Engineer: The target is the sulfurtransferase TusD from Pseudidiomarina aestuarii: MAALVLALHQSLDEGVPLQQSSLLAYHYAQAALLSGHQILQVFFYQDAVQLARCDLHDPLLKTTQQLWQQLAQQHDFDLVYCATIAEREFGLQREDIAVGFIGAGVTEFAQAAARANRVLQF

The starting nanobody, numbered sequentially along its chain, is: QVQLQESGGGLVQAGGSLRLSCAASGSTFSIYAVGWYRQAPGKEREFVAGILRGGLAFYADSVKGRFTISRDNAKNTVYLQMNSLKPEDTAVYYCAVLGEGGEVYGGRDPSEYDYWGQGTQVTVSS

Folding the sequences together gives this model.
């Protein structure tokens, strides 16, 4: 059993859209939980903070968001978005955030990462 | 509607220990973050410690190494173990919870928390 932190961000490779990288991370998280591992936090930063929006229009992104919300509730881990990036880059305020997501900074992410056995980026 | 009940406060000699509890009840909303704050007479309310649903904990510098925050999600209860208490720790200790869509940015701003307990007095005699 390992304690994991997953970090989601926009792919640096041009061909991987946020929807695909987030679904890959979701399937990894689901498999890890089924194998008896623990997830401490899923951290959404850079463009991935937009997955925390309450007003998603793309049906596939909205479905992906709902999958994360359900998994986190079932397994008691945190869905954390970088509040600094959300506000500074995308103008998101607390009222713009979907249920099940909590805002924090990079300091809180680093503390979770220090407690984890592995940190995985998607 | 969330109800928060603090307990475990009291009078203790310097160097002693206390364990505070904060039990949440009557709520259907998910508690994403819990913070402990304290307020001494004539001073502003200050952050002591916080913990996220996944177990990530963070502390004010003045209590690091002496205080430990933990949570039992099955009981909707958060604990603050306070060791090596000093007279300067004398204050009313408040439990606060952050609901969905909130931010724990630095953990220092009490206005970010949705619900507060009534407080429990901790008195450390020299």
């Amino acid at each position: 059993m390992a304690a994991l932190v997953l970090a989601l961000h926009q792919s640096l490779d041009e061909g991987v859209p946020l929807q695909q990288s987030s679904l890959l991370a979701y399937h990894y998280a689901q498999a890890a939980l089924l194998s008896g591992h623990q997830i401490l936090q899923v951290f959404f930063y850079q463009d991935a903070v937009q997955l925390a929006r309450c007003d998603l229009h793309d049906p596939l992104l909205k479905t992906t968001q709902q999958l994360w919300q359900q998994l986190a509730q079932q397994h008691d881990f945190d869905l954390v978005y970088c509040a600094t990036i959300a506000e500074r880059e995308f103008g998101l305020q607390r009222e713009d955030i979907a249920v099940g997501f909590i805002g924090a900074g990079v300091t809180e992410f680093a503390q979770a990462a220090a407690r984890a056995n592995r940190v995985l980026q998607f | 509607q969330v109800q928060l009940q603090e307990s475990g406060g009291g009078l203790v000699q310097a160097g002693g220990s206390l364990r505070l509890s904060c039990a949440a009840s009557g709520s259907t909303f998910s508690i994403y973050a819990v913070g402990w704050y304290r307020q001494a007479p004539g001073k502003e309310r200050e952050f002591v410690a916080g913990i996220l649903r996944g177990g990530l904990a963070f502390y004010a510098d003045s209590v690091k190494g002496r205080f430990t925050i933990s949570r039992d999600n099955a009981k909707n209860t958060v604990y603050l173990q306070m060791n090596s208490l000093k007279p300067e720790d004398t204050a009313v200790y408040y439990c606060a919870v952050l609901g969905e869509g909130g931010e724990v940015y630095g953990g220092r701003d009490p206005s970010e928390y949705d619900y507060w307990g009534q407080g429990t007095q901790v008195t450390v005699s020299s």

Analyst: All structures and binding effects here are computed estimates, which only experiments could confirm.

Engineer: How does the E100R variant bind compared with the starting design?

Analyst: It is predicted to bind more tightly and becomes the incumbent. The CDR3 glutamate only grazes target R94, whereas arginine lies against target I97, A98 and V99, probably using its long aliphatic stem. Binder G99 also gains a backbone hydrogen bond with target G100, and binder R53 a salt bridge with target D76.

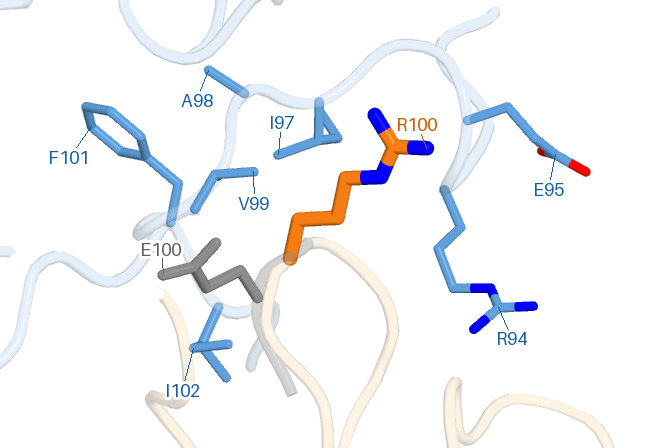
E100R near target R94, I97, A98 and V99, with the old side chain gray, the new one orange and target residues blue. These views use one predicted model apiece and draw its polar contacts as dashes; the text goes by what most predictions agree on, which may be fewer bonds.

Engineer: Does G102Y weaken the interaction?

Analyst: Yes, in the prediction, so it is dropped. This CDR3 glycine hydrogen-bonds through its backbone to target Y81 and G103. Tyrosine trades those bonds for contact with target R94, and the binder's R53 salt bridge disappears. The lost bonds may be worth more than the new packing.

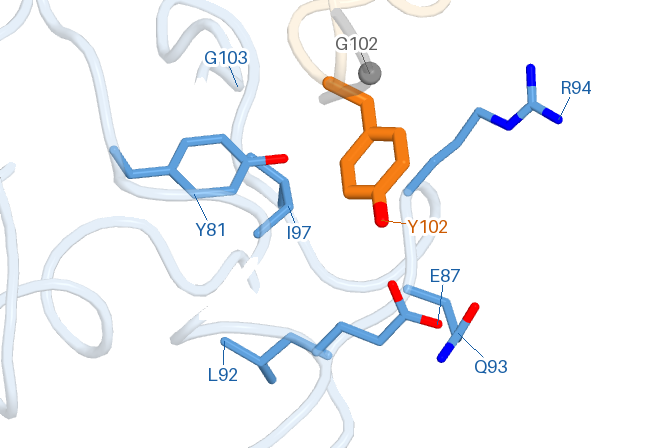
G102Y with target Y81, R94 and G103.

Engineer: Does G99E+R100Q+G101L help, hurt or make no difference?

Analyst: It is predicted to hurt and is discarded. The incumbent's CDR3 glycines pair with the backbone of target G100 and F101, with binder R100 resting on the same loop. The variant has no reliable docking position, so its contacts are unknown, and no single mutation can be blamed.

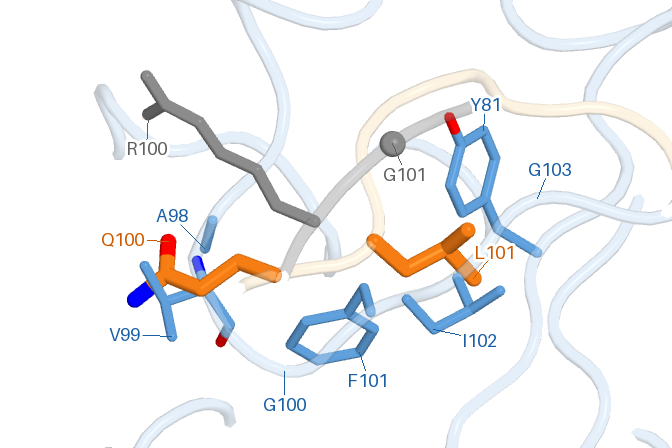
R100Q and G101L, laid onto the earlier design's pose, by target A98, V99, G100 and F101.

Engineer: Is Y105H favourable for binding?

Analyst: It is computed to be about neutral, so tyrosine stays. Either ring at this CDR3 position rests against target E108. Histidine adds a hydrogen bond to it, with no clear benefit.

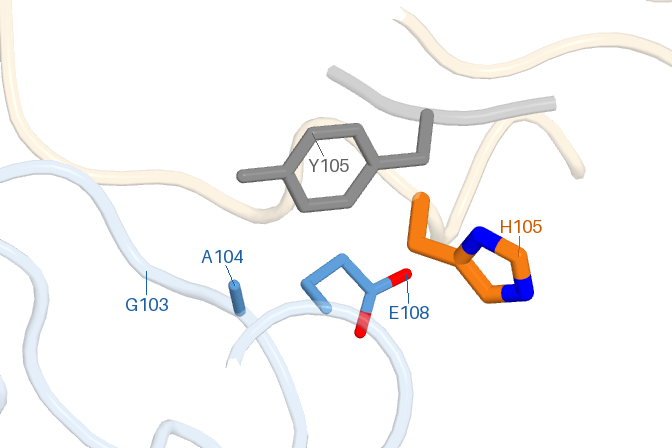
Y105H beside target G103, A104 and E108.

Engineer: How does S30I+L56M+G101R compare with the incumbent?

Analyst: Its predicted binding is weaker, and it is set aside. In CDR1, I30 reaches target Q73, while CDR2's M56 keeps target A112 and exchanges R115 for Q111. Binder R101 meets target E95 but gives up glycine's backbone bond to F101. Binder G99 and R100 also lose contacts along that target loop, which may outweigh the gains.

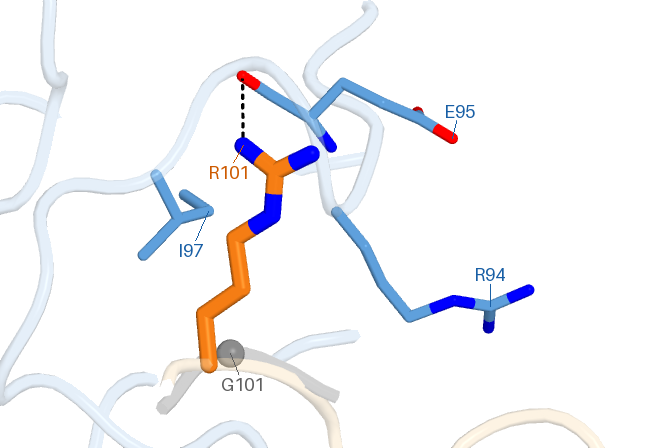
G101R near target R94, E95 and I97, with the old binder laid onto the new pose.

Engineer: Does G55K+L98V+G102Y weaken binding?

Analyst: No, the modelled interaction is essentially unaffected, and the incumbent stays. Binder positions 55 and 98 remain marginal contacts. This time Y102 lies against target I102 and keeps the backbone bond with target G103, although the binder's R53 salt bridge is again lost. The cost of that tyrosine seems to depend on its surroundings.

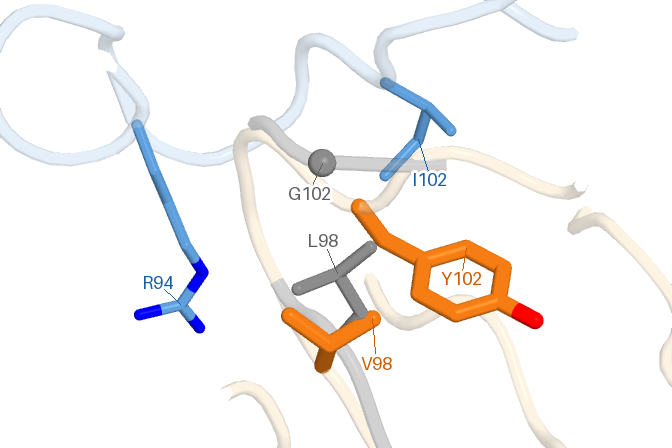
G102Y and L98V with target R94 and I102.

Engineer: How would you rate G55A+F58L+G101H?

Analyst: It hurts predicted binding and is not kept. Binder A55 stays peripheral, and L58 loses the CDR2 phenylalanine's contact with target E108 and Q111. Binder H101 loses the backbone bond to target F101, G99 loses its bond to target G100, and the nanobody shifts. Disturbed backbone pairing is a plausible cause, though these mutations are not separated.

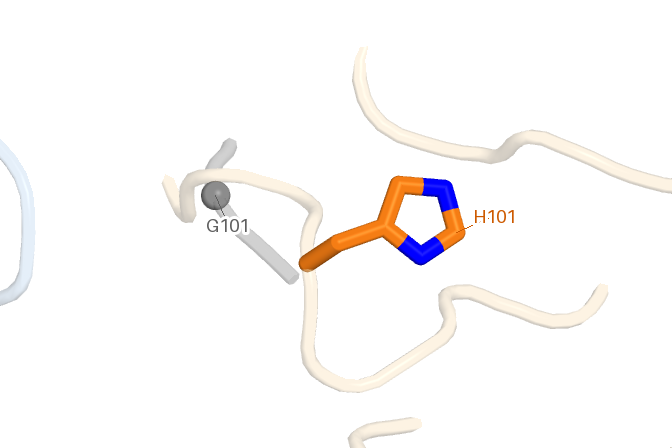
G101H, with the old binder laid onto the new pose and no target residue close enough to draw.

Engineer: Is F29L+G99R+V104G a favourable change?

Analyst: Yes, strongly so in the prediction, and it becomes the incumbent. Binder L29 makes fuller contact with target Q73. R99 keeps its backbone bond to target G100 and adds side-chain contact with V99. Binder position 104, without a steady contact as valine, now skims the surface. Its neighbour Y105 gains contact with target V80 and hydrogen bonds to Q41 and the G103 backbone. Removing valine may let the ring settle there, but the credit belongs to the combination.

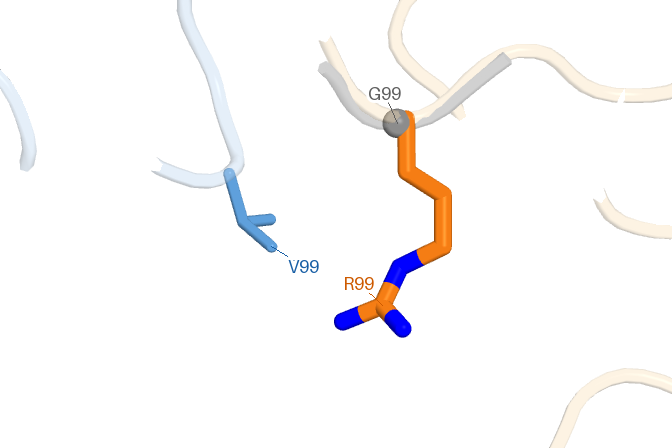
G99R beside target V99.

Engineer: How does the Y32Q+F58W+G104K variant bind?

Analyst: More tightly, as modelled, so it is the new incumbent. In CDR1, Q32 keeps the tyrosine's contacts with target G100 and I102 but lets go of V99. Neither ring at binder position 58 engages steadily. K104 lies against target E108, a reasonable partner for a positive side chain, though binder R108 loses its salt bridge there. Binder Y105 also gains target I102. Which mutation matters most is unresolved.

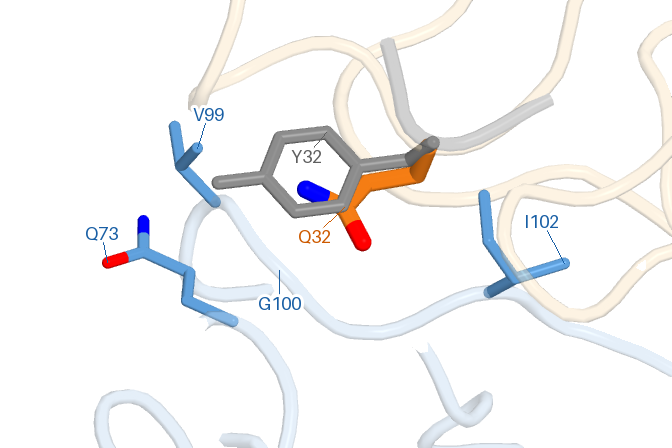
Y32Q with target Q73, V99, G100 and I102.

Engineer: Does L98F weaken the interaction?

Analyst: Yes, it is predicted to, so leucine stays. Both side chains at this CDR3 position touch target I102, and binder R100 even gains a hydrogen bond to target R94. The contacts do not explain the loss.

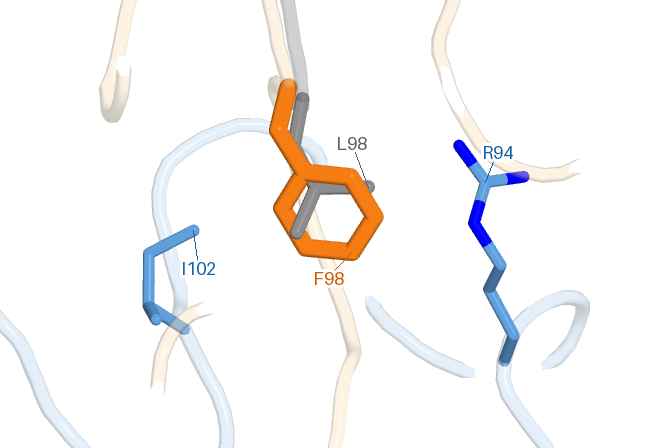
L98F near target R94 and I102.

Engineer: Does L29F+Q32N+R100E help or hurt?

Analyst: It is computed to hurt badly and is rejected. Binder F29 has no steady contact, while N32 keeps target G100 and I102. Arginine's packing and its hydrogen bond to the backbone of target I97 give way to a glutamate that just brushes V99. The pose shifts, and binder L98 and R99 lose their hold. Since E100R helps on its own, reversing it is the likeliest cause.

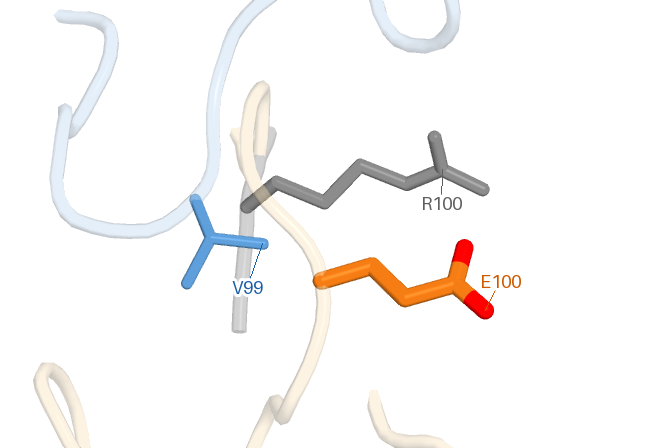
R100E near target V99, with the old binder laid onto the new pose.

Engineer: Is R53T+R99E+R100D favourable?

Analyst: No, the prediction is very unfavourable, and the incumbent stands. The variant removes the CDR2 arginine that pairs with target D76 and makes both CDR3 arginines on the target's I97–G100 stretch acidic. No dependable pose emerges. Charge mismatch with target D76, D78 and E95 could contribute, as could lost packing.

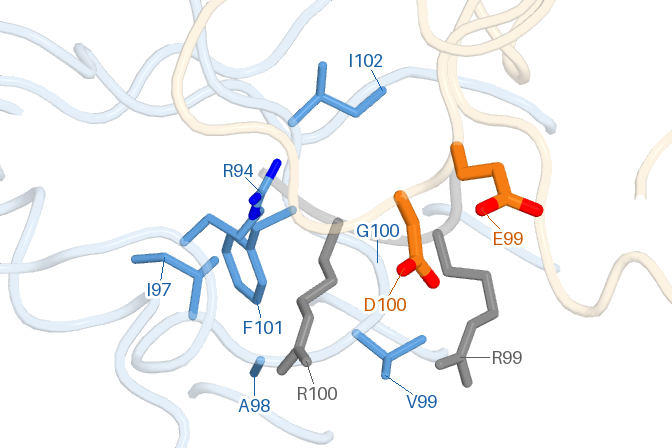
R100D and R99E by target R94, I97, A98, V99 and G100.

Engineer: How does R100L+G102H+K104Y compare?

Analyst: It is expected to bind much more weakly and is dropped. Binder L100 retains only target V99, H102 reaches target R94 and the I97 backbone, and Y104 leaves target E108 for A83 and G103. The nanobody shifts and loses hydrogen bonds to target D76 and D78. Hydrophobic bulk alone may not replace arginine's reach and polar tip, though the other mutations confound this.

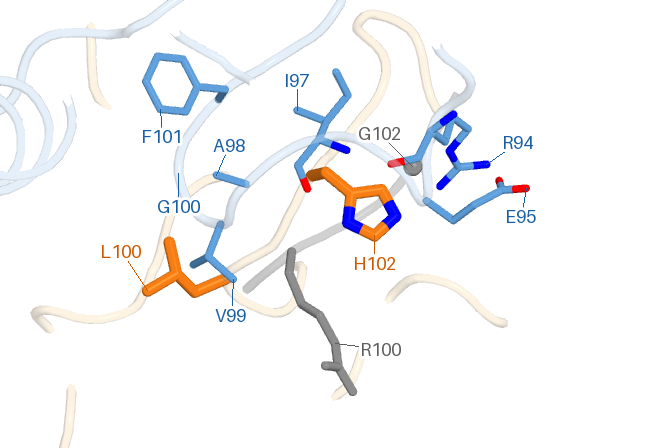
R100L and G102H by target R94, I97, A98 and V99, with the old binder laid onto the new pose.

Engineer: Does L29F alone weaken binding?

Analyst: No, predicted binding is about the same, so leucine stays. Phenylalanine makes fuller contact with target Q73 to no clear effect. This suggests that binder position 29 accounts for little of either the F29L+G99R+V104G gain or the L29F+Q32N+R100E loss.

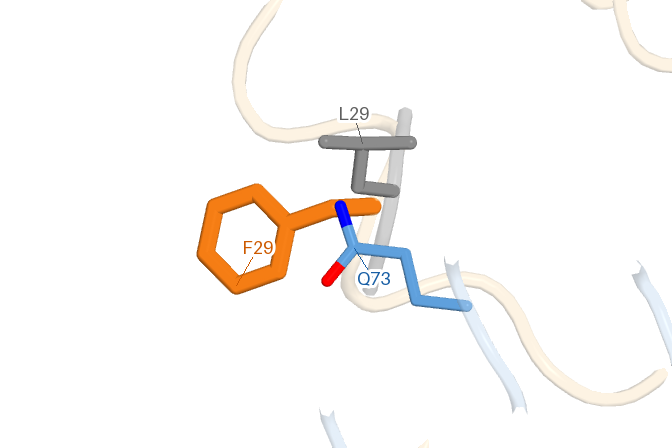
L29F beside target Q73.

Engineer: How would you rate Q32Y+R100D+K104I?

Analyst: It hurts predicted binding severely and is discarded. The replaced residues contact target G100 and I102, I97 through V99, and E108, respectively, and the variant finds no trustworthy binding mode. Binder Y32 is tolerated in earlier designs, so the short, acidic D100 and the loss of lysine are more suspect.

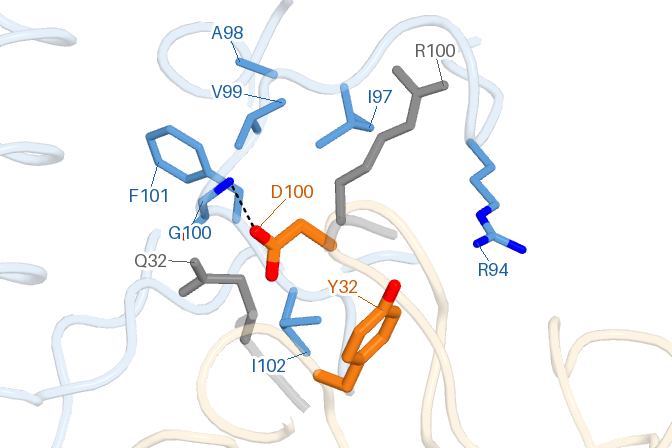
R100D and Q32Y by target I97, A98, V99, G100 and I102.

Engineer: Is Y105V a favourable change?

Analyst: No, it is modelled as unfavourable, so tyrosine stays. The ring spans target V80, I102, A104 and E108, and the residue hydrogen-bonds to Q41 and the G103 backbone. Valine holds only target E108, and binder K104 loses its contact there. Valine is probably too short to cover this patch. The neutral histidine result comes from before this wider network forms.

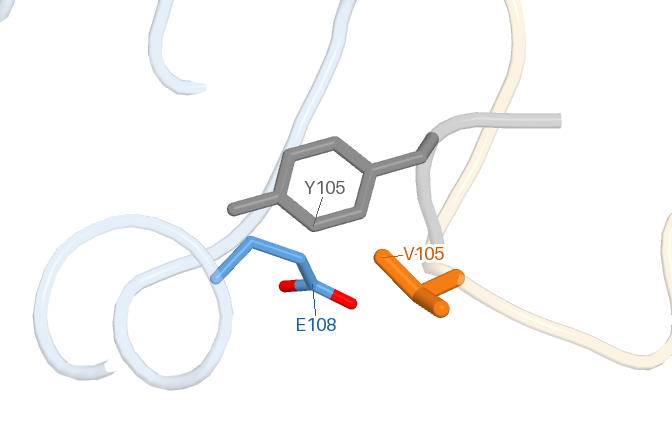
Y105V beside target E108, with the old binder laid onto the new pose.

Engineer: Which design is best overall?

Analyst: The one carrying F29L+Y32Q+F58W+G99R+E100R+V104K, predicted to bind far better than the start, with a confidently modelled interface: QVQLQESGGGLVQAGGSLRLSCAASGSTLSIQAVGWYRQAPGKEREFVAGILRGGLAWYADSVKGRFTISRDNAKNTVYLQMNSLKPEDTAVYYCAVLRRGGEKYGGRDPSEYDYWGQGTQVTVSS

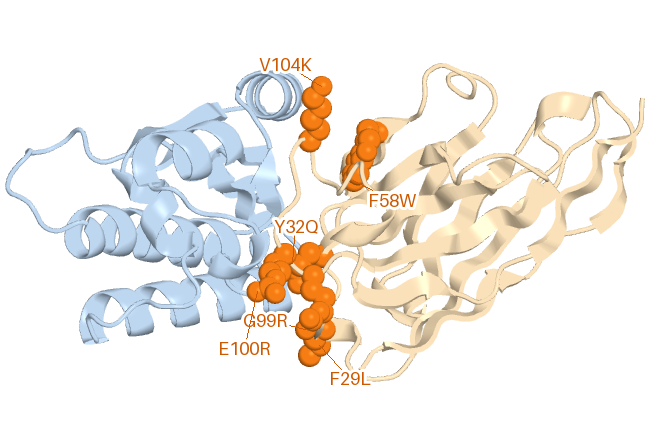
The final complex, with the target pale blue, the binder pale orange and side chains that differ from the start as orange spheres.

Engineer: What does this target want from a binder?

Analyst: The predictions favor a CDR3 that follows the target's I97–G103 stretch, pairing backbone with backbone and laying long side chains across it. Binder R100 has the clearest support, despite the nearby like charge of target R94. R99 fits beside it, and G101 bonds to the backbone of target F101 and G103. Binder Y105 supplies a large ring with a polar tip for target V80, I102 and Q41, while L98 and Q32 also touch target I102.

Around that core, the modelled charges are complementary: binder R53 with target D76, binder K104 by target E108, and binder D114 with target R94. The backbone of binder R53 and G54 holds target D78. Binder position 29 accepts leucine or phenylalanine, and position 58 ends up making no steady contact.

The predictions argue against phenylalanine at binder position 98 and valine at 105, and tyrosine at 102 offers no gain. They also disfavor acidic residues at 99 and 100 and bulky replacements for G101, although the evidence at 99 and 101 comes only from combined mutations.